# Substitutions in a nanobody designed against an NtrC family response regulator

## The starting complex

The starting design is a nanobody modelled against a DNA-binding NtrC family response regulator from the Rhizobium/Agrobacterium group. All structures and binding effects described here are computed, and experiments would be needed to confirm them.

Target sequence: MQADEVETILVASSDALQRSMIAKYLRECGYSVIEATGFDDARIAIGHYEVDVVVSDTQMRDGTGFDLSTYIRSRHLDIEIILTQSLVKTAQVAGDLCEQGPLDQPYHPQRLVDEIKRLRAVR

Starting nanobody: QVQLVESGGGLVQAGGSLRLSCAASGFINDRSFMHWYRQAPGKEREWVAAIILSTGFTHYADSVKGRFTISRDNAKNTVYLQMNSLKPEDTAVYYCNVENWISGIDYDEYWGQGTQVTVSS

Backbone model:
């Protein structure tokens, strides 16, 4: 990875709402964002797209973030991976990445948490 | 052992369409990935598209997005690449590739012989 330069983030999560909202937040900070719906999807993406950082759920429908970390290391890819176990942690990671990004934060990461919880309650 | 046979290549004018087929023989695990790659003369082989067999999700290189579609016969080990709005720069030998799932993160990789696509201006 080039020092201090992150352009493309992959968000790997089997939770479609969370994945979509986190990805949108990061895009509004100026990142290029690739969404992956699970382990298999993420693995294909990191093999064929230029990815600098992966933000991955620890548990996904078809595999784990630990499996992704192992794959990245076994292929000697220059990709940083951040594993998260909760919506709150995922939002915090997104906020931290956004602070380092090319554009201003669109809003505080707590709003991501609140909005996702609100949308989960709607049928 | 998996063997892959591509077909459907040929000569076509710019703006035209072709459909490539890749027939696989042997056992392919449901968690496997099938890909198309291409190699133009004097260039390195480049990835074109992928399909995840278990979910049907697809991925495309930016150079072909919106023009090419990878798909699968839902009853067979056959993958297709529908190529529309062809350009001279799409001229290449197109290769089918399978990453056949073994376990965890381990896959066996197989390649076809390739099929020539030539797009004239």

Residues are numbered sequentially along each chain, without an antibody numbering scheme.

The nanobody sits mainly on the target helix that carries F39, D40, D41, R43, I44 and H48. From CDR1, R31 forms a salt bridge with target D40 and a hydrogen bond to the backbone of target D62, while F33 lies across the helix and H35 meets target H48. From CDR2, A50, I52 and H59 gather around target I44, and H59 also hydrogen bonds to target D41 and Y49.

The framework contributes W47, which rests against target H48 and Y49, and Y60, whose backbone hydrogen bonds to that same tyrosine. In CDR3, E99 and Y107 both contact target R43, and I105 reaches a patch made of target F39, D67, T70 and Y71.

Each mutant carries one substitution and is compared with the baseline, the best design up to that point.

## The central helix and its CDR3 flank

F33W is worth a look, because it is predicted to impair binding to the target severely. In the baseline, F33 of CDR1 lies against target D40, R43 and I44, in the middle of the interface. The tryptophan mutant cannot be placed reliably, so its contacts are unknown. Tryptophan keeps the aromatic character but adds a second ring, which suggests that this site has little spare room. F33 is retained.

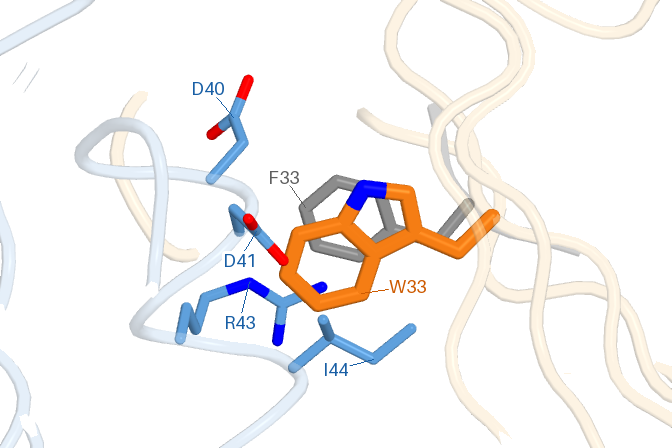
F33W near target D40, D41, R43 and I44, with the old side chain in gray, the new one in orange and target residues in blue. Only one of the repeated predictions is pictured each time, with dashes for its possible hydrogen bonds; only those that persist from model to model count as bonds in the text.

Y107F leaves the modelled binder no more or less sticky toward the target. The CDR3 tyrosine rests against target R43, and phenylalanine does the same. The two differ only by a hydroxyl group, which appears to contribute little here. The baseline keeps its tyrosine.

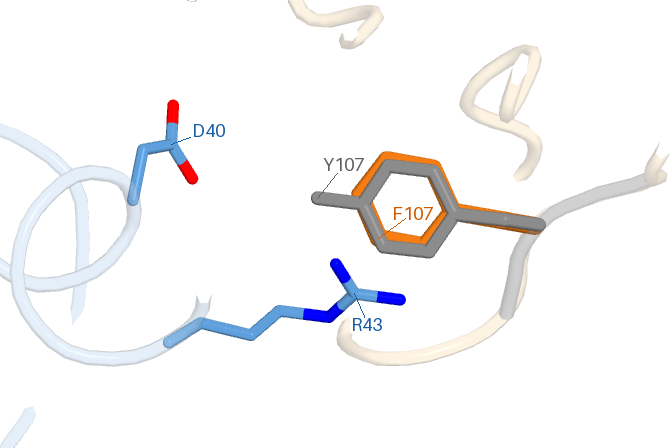
Y107F beside target D40 and R43.

I105E is evaluated for its effect on binding, and the computed call is strongly unfavorable. The CDR3 isoleucine nestles among target F39, D67, T70 and Y71, whereas the glutamate mutant has no dependable binding geometry. A carboxylate is probably a poor match on two grounds: it is costly to remove from water between aromatic rings, and it would lie near the like charge of target D67. I105 stays.

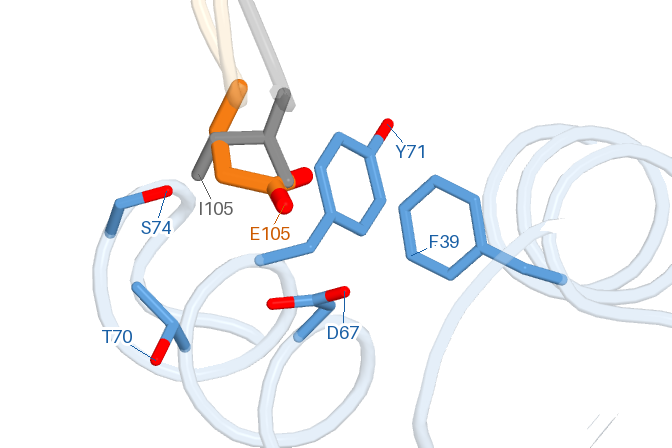
I105E with target F39, D67, T70, Y71 and S74.

The Y107S mutant's predicted engagement with the target remains steady. Serine gives up the ring's contact with target R43 and makes no lasting contact of its own. Together with Y107F, this implies that the aromatic contact at this CDR3 position is dispensable. The substitution offers no gain and is not adopted.

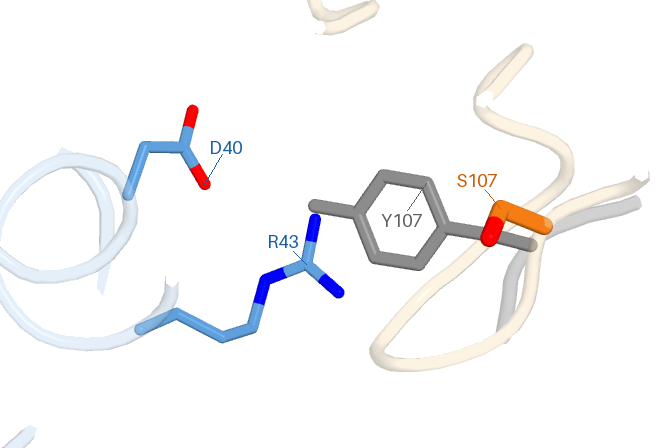
Y107S alongside target D40 and R43.

If I52K is made, binding to the target is predicted to be much poorer. I52 of CDR2 fits against target D40, D41 and I44, and with lysine the complex no longer settles into a credible arrangement. A positive charge might seem suited to the neighboring aspartates. The result suggests that the fit of a branched hydrophobic side chain against the helix matters more than that opportunity. The baseline is unchanged.

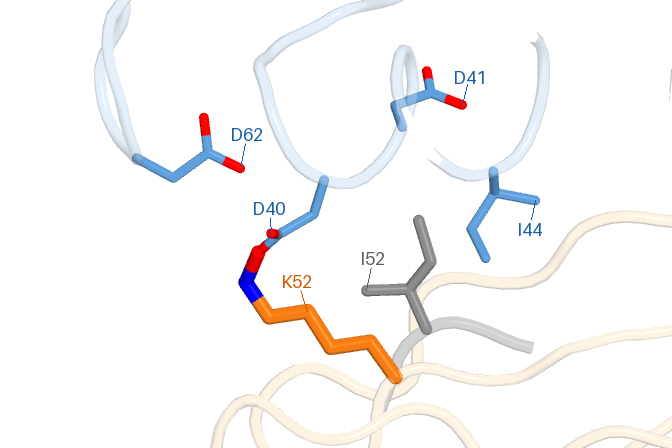
I52K near target D40, D41, I44 and D62.

Our model suggests that Y107R greatly hinders recognition of the target. The tyrosine's contact with target R43 gives way to a complex too uncertain to interpret. Since serine is tolerated, loss of the ring is an unlikely cause. More plausibly, the new arginine is repelled by target R43 or disturbs its salt bridge with binder E99. The mutant is set aside.

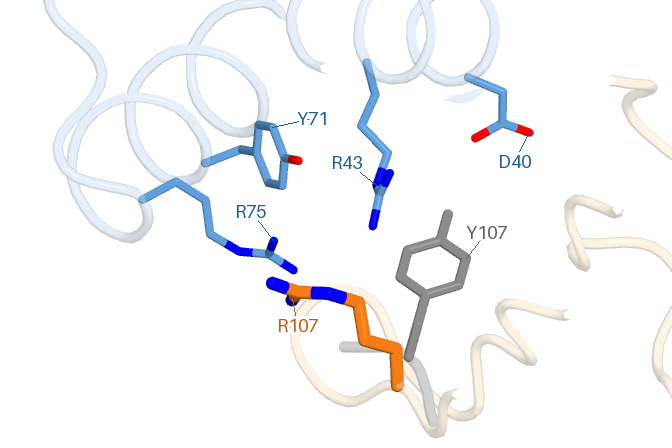
Y107R laid onto the baseline pose, with target D40, R43, Y71 and R75.

I52W merits a look, as it is predicted to weaken binding sharply. No trustworthy pose emerges to replace the isoleucine's contacts with target D40, D41 and I44. Tryptophan is largely hydrophobic, so a nonpolar side chain alone is apparently insufficient at this CDR2 position. Its broad, rigid ring system probably crowds the helix. I52 is kept.

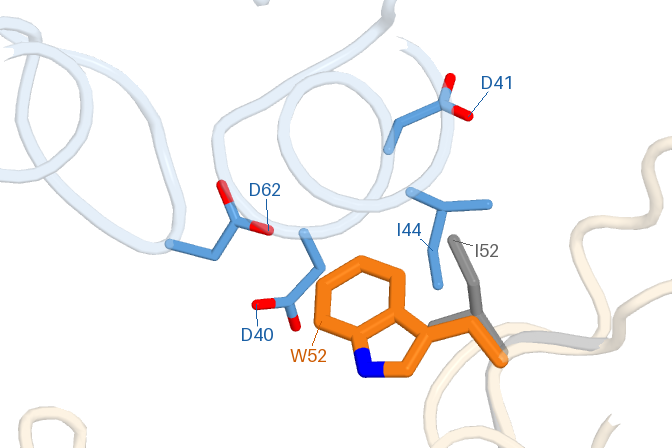
I52W laid onto the baseline pose, with target D40, D41, I44 and D62.

I52V renders the modelled binder less sticky toward the target, though the loss is smaller than with lysine or tryptophan. Valine keeps the branching of isoleucine and lacks only one carbon, yet this mutant also fails to take up a well-defined position. The shorter side chain may leave a gap against target D40, D41 and I44. Taken together, the substitutions at this position point to a close requirement for size and shape, and isoleucine remains.

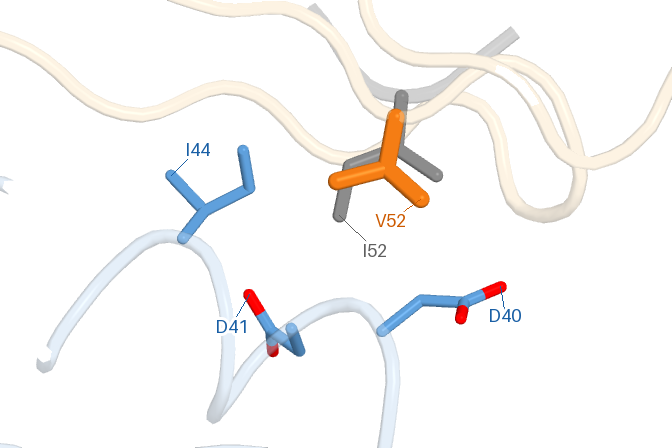
I52V next to target D40, D41 and I44.

For G104L, the computed call on binding is neutral. The CDR3 glycine only grazes target F39, whereas leucine lies against both F39 and D67 and makes a backbone hydrogen bond to target R43. Elsewhere, binder H35 gains contact with target I44, and binder W101 with target R43.

There are losses as well. Binder E99 gives up its salt bridge with target R43, binder I105 leaves target F39 and T70, and binder R31 comes close to the like charge of R43. The loop appears to trade one set of interactions for another of similar value, and glycine is retained.

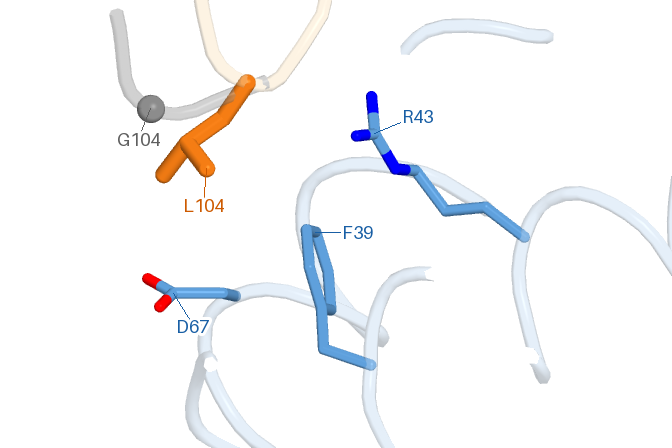
G104L with target F39, R43 and D67.

## Around target D40 and F39

The F33D mutant's engagement with the target is predicted to fade drastically. The CDR1 ring that covers target D40, R43 and I44 is removed, and no reliable complex is obtained. Aspartate could in principle pair with R43, but it would also face the negative charge of D40 and offer little nonpolar surface to I44. With F33W, this suggests that the site prefers a hydrophobic side chain of about the size of phenylalanine, which stays in place.

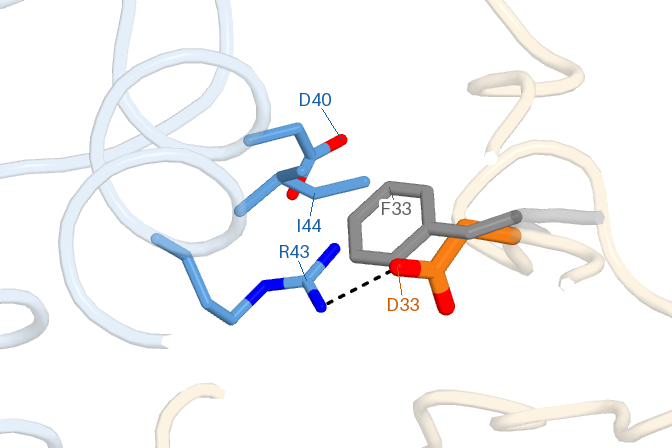
F33D near target D40, R43 and I44.

If R31N is made, binding is expected to be far poorer. The CDR1 arginine forms a salt bridge with target D40 and hydrogen bonds to the backbone of target D62, while the asparagine mutant's placement is unresolved. Asparagine can donate hydrogen bonds, but it is neutral and much shorter. The loss of charge, reach or both probably accounts for the result, and R31 is kept.

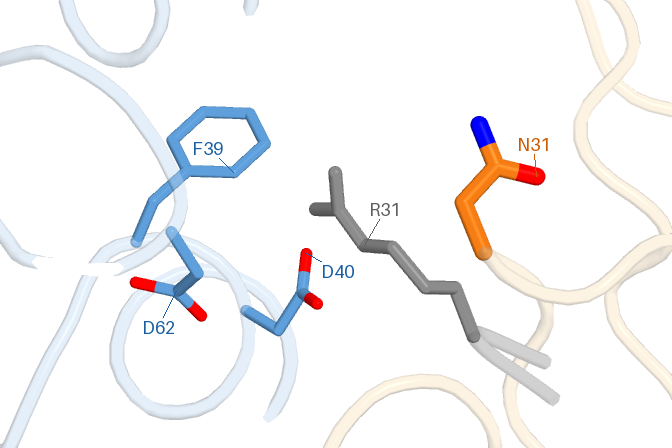
R31N with target F39, D40 and D62.

Our model suggests that G104W has little effect on recognition of the target. Where glycine just brushes target F39, tryptophan spreads over F39, D67, T70 and Y71, and its backbone hydrogen bonds to target R43. The surrounding changes repeat those of G104L, including the lost salt bridge from binder E99 and the withdrawal of binder I105 from target F39 and T70. A large side chain at 104 seems to take over surface that I105 already covers, so its new contacts bring no net benefit. The baseline keeps G104.

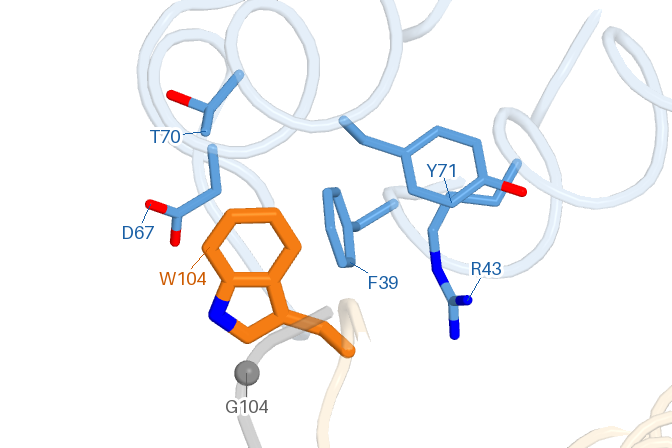
G104W among target F39, R43, D67, T70 and Y71.

## The acidic side of the site and the interface rim

H59R is worth a look, because it is predicted to improve binding to the target. The CDR2 histidine hydrogen bonds to target D41 and Y49 and lies against I44 and Y49. Arginine preserves the nonpolar contacts and gives up the hydrogen bond to Y49. It forms a salt bridge with D41 and reaches the backbone of E35, on a target strand, with a new hydrogen bond.

Nearby, binder R31 fits more closely against target D40, and binder F57 comes into contact with target D41. Binder H35 loses target H48, and binder I105 loses target Y71. The gain probably reflects arginine's length and positive charge, which let it lie along the hydrophobic surface while engaging an acidic side chain and the backbone beyond. The H59R mutant becomes the baseline.

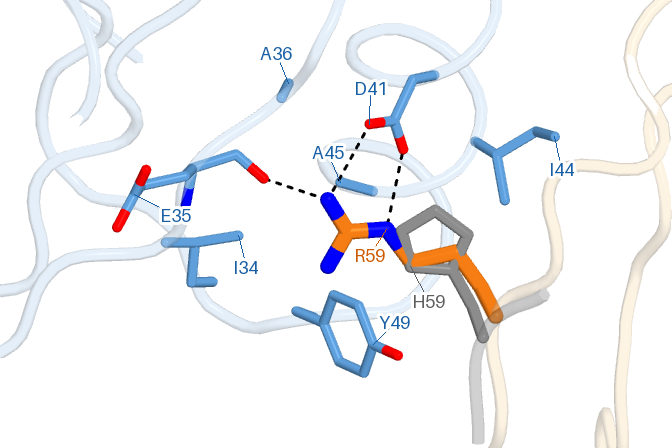
H59R with target I34, E35, A36, D41, I44, A45 and Y49.

R31E makes the modelled binder far less sticky toward the target. In the new baseline, R31 of CDR1 rests against target D40 and D62, retaining its salt bridge to the first and its hydrogen bond to the backbone of the second. The glutamate mutant yields no convincing pose. It would bring a negative charge toward both aspartates, but neutral asparagine also fares badly, so losing the arginine's interactions may be explanation enough. R31 remains.

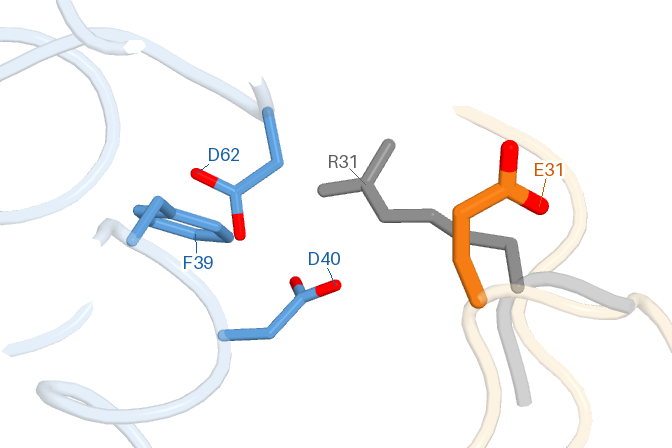
R31E laid onto the baseline pose, with target F39, D40 and D62.

Y107P is evaluated next, and the computed call on binding is unfavorable. Proline loses the contact with target R43 and only skims target R75. Binder W101 picks up contact with R43, but binder R31 loosens against target D40 and binder I105 loses target T70. Serine also lacks the R43 contact and carries no predicted penalty, so the likelier cause is proline's constraint on the CDR3 backbone. The substitution is not carried forward.

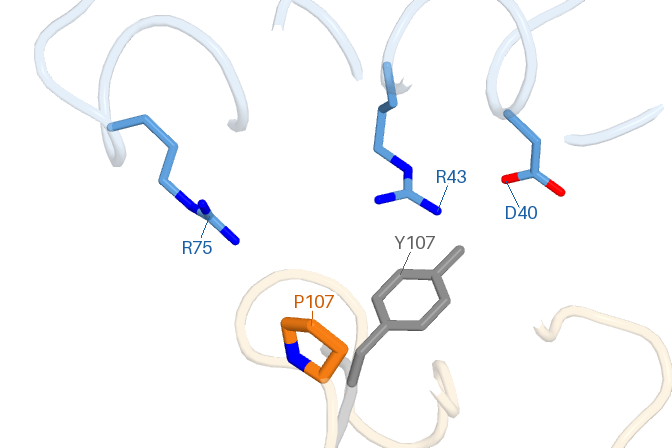
Y107P with target D40, R43 and R75.

The F57L mutant's engagement with the target is predicted to intensify. Phenylalanine at this CDR2 position lies against target D41, and leucine does too, so the contacts do not explain the gain. A smaller, more flexible side chain may fit more easily beside the salt bridge between binder R59 and target D41, but this is conjecture. F57L joins H59R in the baseline.

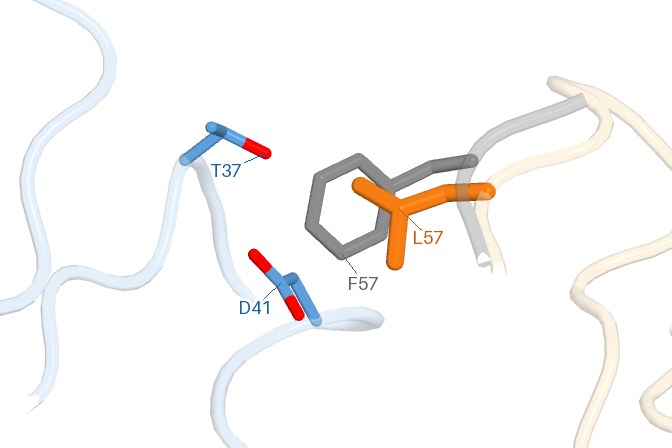
F57L beside target T37 and D41.

## The resulting complex

The best design carries H59R and F57L, both in CDR2. It is predicted to bind much better than the starting nanobody, although confidence in its modelled interface is only moderate.

Final nanobody: QVQLVESGGGLVQAGGSLRLSCAASGFINDRSFMHWYRQAPGKEREWVAAIILSTGLTRYADSVKGRFTISRDNAKNTVYLQMNSLKPEDTAVYYCNVENWISGIDYDEYWGQGTQVTVSS

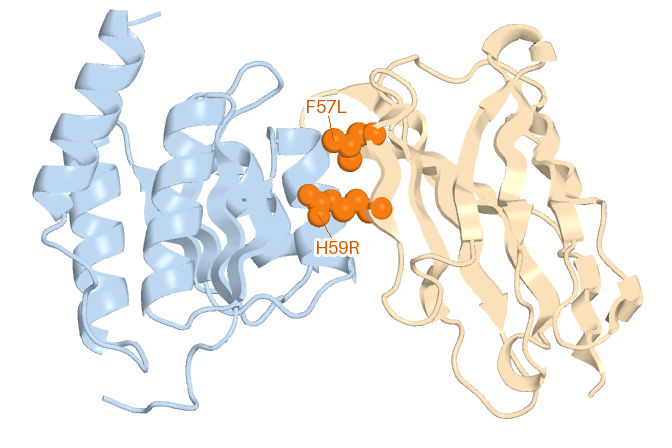
The whole final complex, with the target in pale blue, the binder in pale orange and the side chains of L57 and R59 as orange spheres.

## What the target wants from a binder

The predictions favor a closely fitted hydrophobic center flanked by arginines. Binder F33 and I52 cover the target helix around I44, and binder I105 occupies the patch by target F39 and Y71. Arginine is favored at binder position 31 to engage target D40 and the D62 backbone, and at 59 to engage target D41 and the E35 backbone. Leucine is preferred to phenylalanine at 57 when R59 is present. Binder W47, A50, Y60 and E99 also contact the target in the final complex, but their importance is untested.

The predictions argue against tryptophan or the tested charged residues at 33 and 52, shortening I52 to valine, placing an acid at 105, and replacing R31 with asparagine or glutamate. Position 107 accepts tyrosine, phenylalanine or serine, but arginine and proline are disfavored there. Bulk at 104 is tolerated without predicted benefit, apparently because the contacts it adds come at the expense of existing ones.